Researcher: The target is a Thoeris ThsB TIR-like domain-containing protein from Loigolactobacillus, possibly just one domain of it: MSSQLLVSYDNDHDECQRYIYLLRKWGQNPNFPDVIFQEQHMAPTEKLAAVPAVNEQAVKDCSALLLLIGNQTMENAYWVGWQITAAVAYHKPVIIYKLRAAYLSPYEVYDYDVAWLAEFSYDAIRTIFLEVAKE

The starting binder is a nanobody: QVQLQESGGGLVQAGGSLRLSCAASGNISGIILMGWYRQAPGKEREFVAGILRIYTNYADSVKGRFTISRDNAKNTVYLQMNSLKPEDTAVYYCAAYDIRISTNYWGQGTQVTVSS

How does it sit?

Modeller: All structures and binding effects here are computed and would need experiments to confirm them. Numbering is sequential along each chain, without an antibody scheme.

The nanobody lies against a mostly helical surface. In CDR1, Ile32 touches target Thr85 and Leu33 touches target Tyr78. In CDR2, Leu52 rests on the target's Tyr78, Gly81 and Trp82, while Arg53 forms salt bridges with its Glu108 and Asp111. In CDR3, Tyr97 and Ser102 hydrogen-bond to target Glu56, and Ile99 covers target Ala86, Ala89 and Tyr90.

Researcher: Taking substitutions as always in the binder, I can only afford variants that improve binding. Does leucine in place of Ile32, with phenylalanine in place of Leu33, qualify?

Modeller: It doesn't; predicted binding goes down. The variant cannot be placed reliably. Phenylalanine may crowd target Tyr78, but either substitution could be responsible.

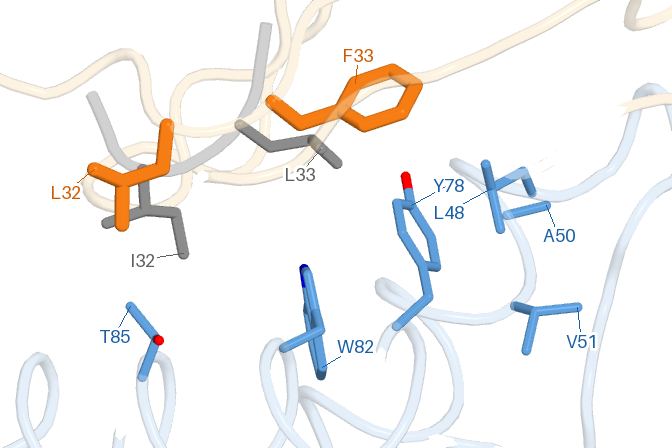
Leu32 and Phe33 near target Tyr78, Trp82 and Thr85, with old side chains gray, new ones orange and target residues blue. Throughout, dashed lines are the polar contacts of just the one model drawn; the discussion ignores those that don't recur across predictions.

Researcher: Does methionine in place of Asn57, with leucine in place of Ile99, bind more tightly than the parent sequence?

Modeller: No, about as tightly, in the prediction. Met57 keeps target Tyr78 and adds Pro44 and Trp79. Leu99 gains target Thr85 but gives up Ala89 and Tyr90. The changes may cancel, and the parent sequence stays.

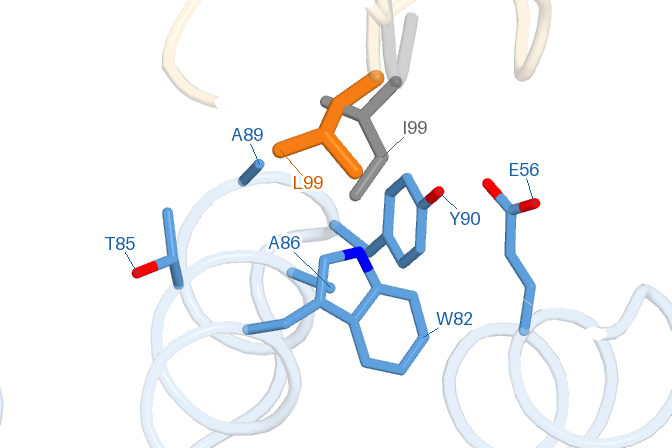
Leu99 near target Thr85, Ala86, Ala89 and Tyr90.

Researcher: What is your estimate for valine in place of Tyr97, with leucine in place of Ile99?

Modeller: It weakens binding, by this estimate, and leaves the pose uncertain. Leu99 is tolerated alongside Met57, so suspicion falls on Val97, which cannot hydrogen-bond to target Glu56.

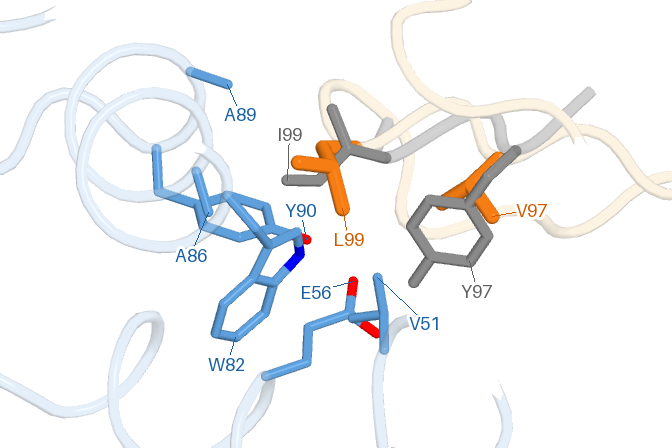
Val97 and Leu99 near target Glu56, Trp82 and Tyr90.

Researcher: Is tyrosine in place of Arg53, with leucine in place of Ser102, an improvement or a regression?

Modeller: A predicted regression, with no dependable pose. Tyrosine lacks the charge that pairs with target Glu108 and Asp111, and leucine lacks serine's hydroxyl for target Glu56 and Lys60.

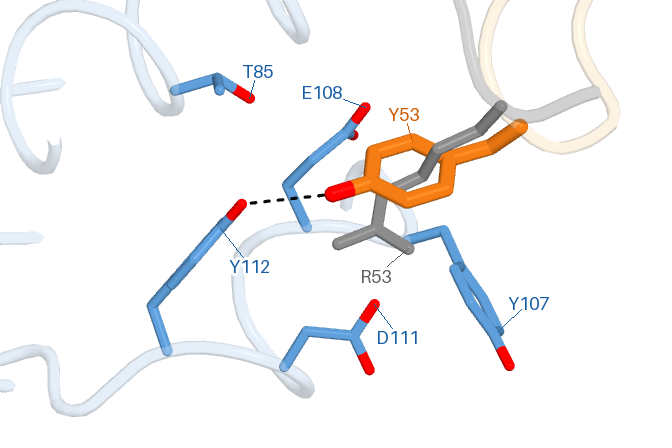
Tyr53 near target Glu108, Asp111 and Tyr112.

Researcher: Would tyrosine in place of Leu33, with serine in place of Tyr97, be a stronger or weaker candidate?

Modeller: Much weaker, the model suggests, and no clear pose emerges. Tyr33 may be too bulky beside target Tyr78, and Ser97 too short to reach target Glu56.

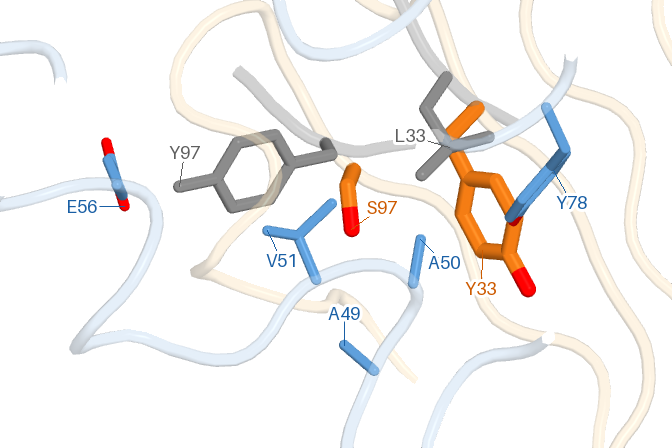
Tyr33 and Ser97 near target Val51, Glu56 and Tyr78.

Researcher: Is valine in place of Leu52, with aspartate in place of Asn57, worth my budget?

Modeller: It isn't; computed binding falls, and placement is unreliable. Valine may not span target Tyr78, Gly81 and Trp82, while aspartate brings a charge beside the first of these.

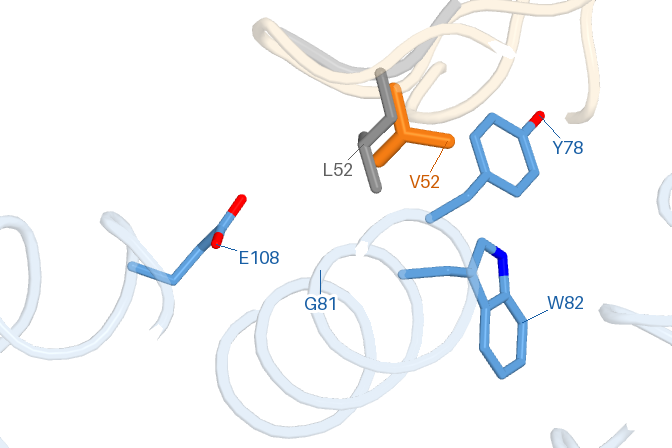
Val52 near target Tyr78, Gly81 and Trp82.

Researcher: Does phenylalanine in place of Ile32, with valine in place of Ile54, bind more tightly?

Modeller: Yes, more tightly, as modelled. The new residues still touch target Thr85 and Tyr107, respectively. Binder Leu33 adds target Val51 and Trp82, and framework Tyr37 settles against target Ala50, although Ser102 loses its bond to target Glu56. Closer nonpolar contact may explain the gain. Both substitutions enter the parent sequence.

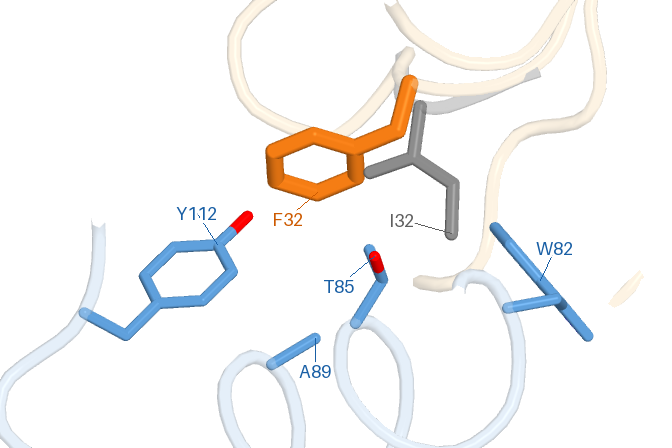
Phe32 near target Trp82, Thr85 and Ala89.

Researcher: Does glutamine in place of Leu52, with lysine in place of Tyr55, strengthen, weaken or preserve binding?

Modeller: It weakens it greatly, by this estimate, with no trustworthy pose. Glutamine brings a polar group to the target's aromatic patch. Lysine removes a ring that lies against target Ala77 and Tyr78, from a residue that hydrogen-bonds to target Glu108 and the backbone of Tyr107.

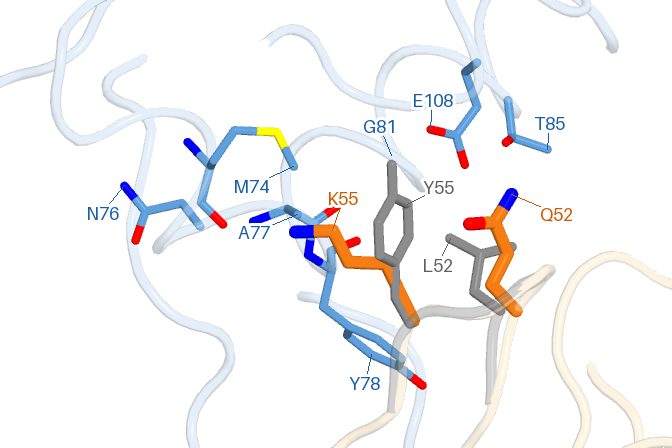
Gln52 and Lys55, laid onto the parent sequence's pose, near target Ala77, Tyr78 and Glu108.

Researcher: Is asparagine in place of Phe32, with tyrosine in place of Leu52, an improvement or a regression?

Modeller: A regression, in the prediction. Tyr52 keeps leucine's contacts and adds hydrogen bonds to target Thr85, Glu108 and the Gly81 backbone. Asn32, however, has no lasting hold on the target. Losing the ring against Thr85 may outweigh the new bonds.

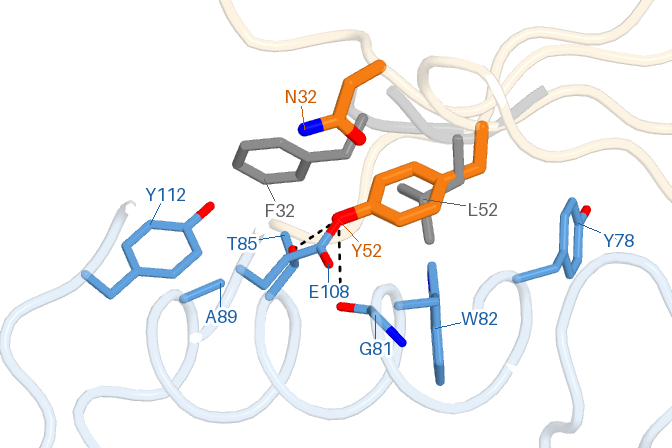
Asn32 and Tyr52 near target Gly81, Thr85 and Glu108.

Researcher: Would aspartate in place of Leu33, with histidine in place of Arg53, be stronger or weaker?

Modeller: Far weaker, by prediction, and the pose is unresolved. Aspartate puts a charge against target Val51, Tyr78 and Trp82, while mostly neutral histidine is unlikely to sustain arginine's salt bridges.

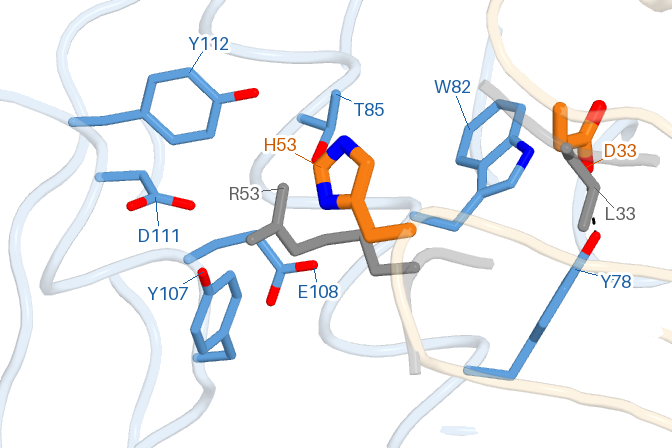
Asp33 and His53 near target Trp82, Glu108 and Asp111.

Researcher: Does arginine in place of Asn57, with leucine in place of Tyr97, earn a share of the budget?

Modeller: It doesn't; expected binding drops sharply, without a settled pose. Leucine cannot reproduce Tyr97's bond to target Glu56, and arginine may fit poorly beside target Tyr78.

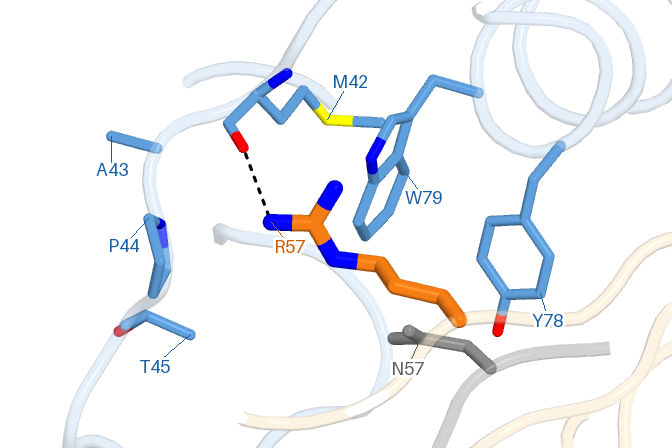
Arg57 near target Pro44, Tyr78 and Trp79.

Researcher: Does isoleucine in place of Phe32, with asparagine in place of Leu33, bind more tightly?

Modeller: No, less tightly, as computed. Ile32 touches target Trp82 and Thr85, but Asn33 trades leucine's nonpolar contacts for a hydrogen bond to target Tyr78. The binder's framework also loses contacts with target Ala49 and Ala50. New CDR3 hydrogen bonds apparently don't compensate.

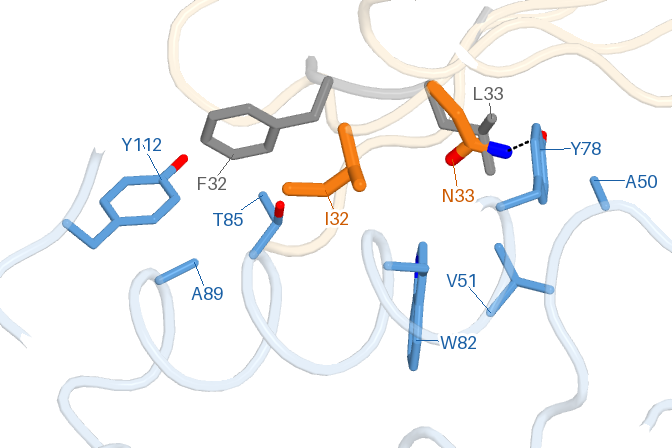
Ile32 and Asn33 near target Val51, Tyr78 and Trp82.

Researcher: What is your estimate for tyrosine in place of Phe32, with isoleucine in place of Leu33?

Modeller: It strengthens binding greatly, by this estimate. Tyr32 keeps target Thr85 and adds Trp82. Ile33 leaves target Tyr78 for Ala50 while holding Val51 and Trp82. The pair seems to fit more snugly around that tryptophan, though neither can be credited alone. This becomes the parent sequence.

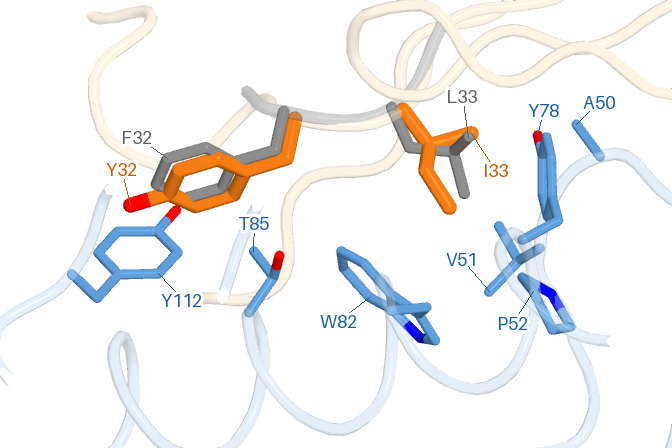
Tyr32 and Ile33 near target Ala50, Val51, Trp82 and Thr85.

Researcher: Is phenylalanine in place of Tyr55, with arginine in place of Tyr97, an improvement or a regression?

Modeller: A large predicted regression, with no reliable placement. Both hydroxyls disappear. Arginine could in principle pair with target Glu56, but may not replace the ring against target Val51 and Trp82.

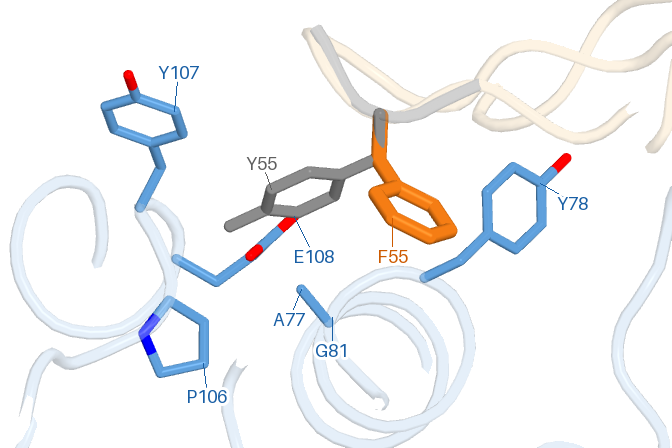
Phe55, laid onto the parent sequence's pose, near target Tyr78, Tyr107 and Glu108.

Researcher: Would tryptophan in place of Tyr58, with tyrosine in place of Ile99, be stronger or weaker?

Modeller: Much weaker, the model suggests. Trp58 loses a marginal contact with target Lys47. Tyr99 adds target Thr85 and hydrogen-bonds to target Trp82, but loses the backbone bond to target Tyr90. Binder Tyr32 and Tyr97 both lose touch with Trp82, so the larger residue may displace its neighbours.

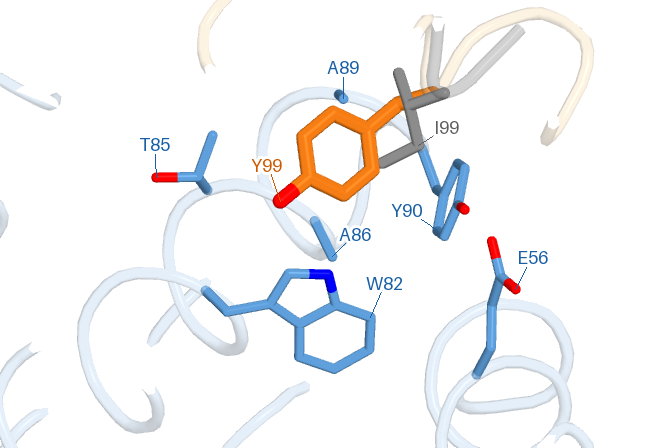
Tyr99 near target Trp82, Thr85 and Tyr90.

Researcher: Should I spend on tyrosine in place of Leu52, with phenylalanine in place of Tyr55?

Modeller: No; predicted binding falls steeply. Tyr52 again makes its extra hydrogen bonds. Phe55 keeps the ring contacts but loses the bonds to target Glu108 and the Tyr107 backbone. That hydroxyl may matter, or Tyr52 may carry a cost its contacts don't reveal.

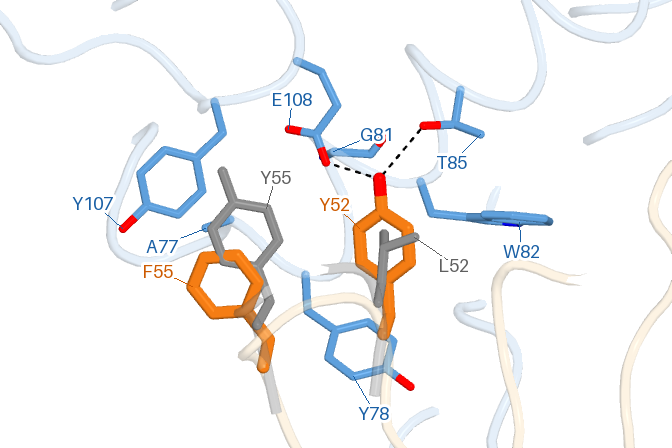
Tyr52 and Phe55 near target Tyr78, Tyr107 and Glu108.

Researcher: Does leucine in place of Ile33, with lysine in place of Arg53, bind more tightly?

Modeller: No, less tightly, as modelled. Leu33 swaps target Ala50 for Tyr78, and binder Tyr32 loses target Trp82. Lys53 keeps the salt bridge to target Asp111 but loses Glu108 and Tyr112. Arginine's broad guanidinium group probably serves several partners better.

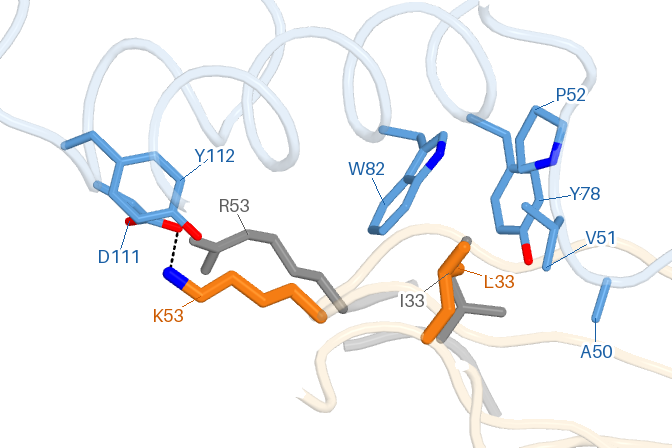
Leu33 and Lys53 near target Trp82, Asp111 and Tyr112.

Researcher: Does serine in place of Arg53, with isoleucine in place of Ala59, strengthen, weaken or preserve binding?

Modeller: It weakens it greatly, by this estimate. Ser53 only grazes target Glu108, losing both salt bridges and the hydrogen bond to target Tyr112. Ile59 gives up just a faint contact with target Lys47, making serine the likelier cause.

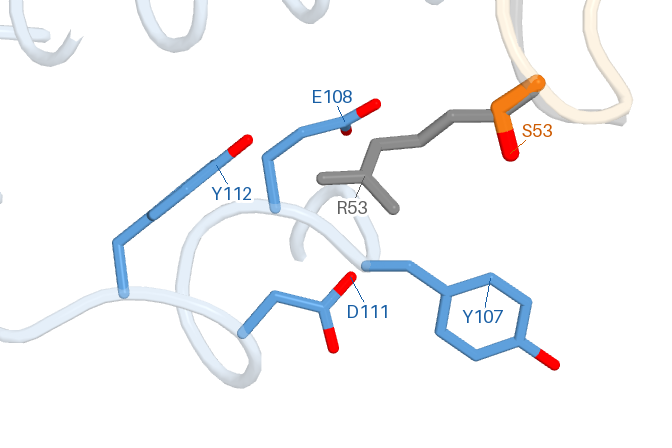
Ser53 near target Glu108, Asp111 and Tyr112.

Researcher: Which design is best overall, and what does this target want?

Modeller: The best carries Tyr32, Ile33 and Val54. It has a confidently modelled interface and is predicted to bind far better than the start: QVQLQESGGGLVQAGGSLRLSCAASGNISGIYIMGWYRQAPGKEREFVAGILRVYTNYADSVKGRFTISRDNAKNTVYLQMNSLKPEDTAVYYCAAYDIRISTNYWGQGTQVTVSS

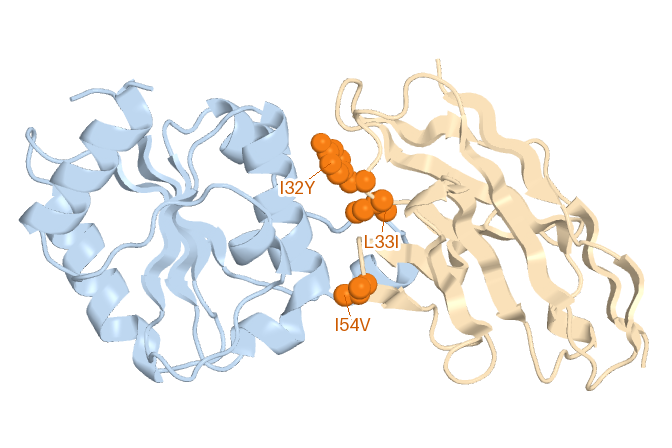
The final complex, with the target pale blue, the binder pale orange and side chains that differ from the start as orange spheres.

Modeller: Substitutions come in pairs, so individual preferences are inferences. The predictions favor nonpolar contact around target Trp82: an aromatic residue at binder position 32, preferably tyrosine, alongside isoleucine at 33, leucine at 52 and a similarly sized aliphatic residue at 99.

Around that patch, they favor binder Arg53 for target Glu108, Asp111 and Tyr112, and tyrosines at 55 and 97. Those offer both a ring and a hydroxyl, with Tyr55 bonding to target Tyr107 and Glu108, and Tyr97 to target Glu56. The binder's framework contributes Tyr37 and Phe47 against target Ala50, and Asp60 paired with target Lys47.

They argue against polar or aromatic residues at binder position 33, a large ring at 99, and replacing Leu52, Arg53, Tyr55 or Tyr97, even with close relatives. Extra hydrogen bonds do not rescue predicted binding when established contacts are lost.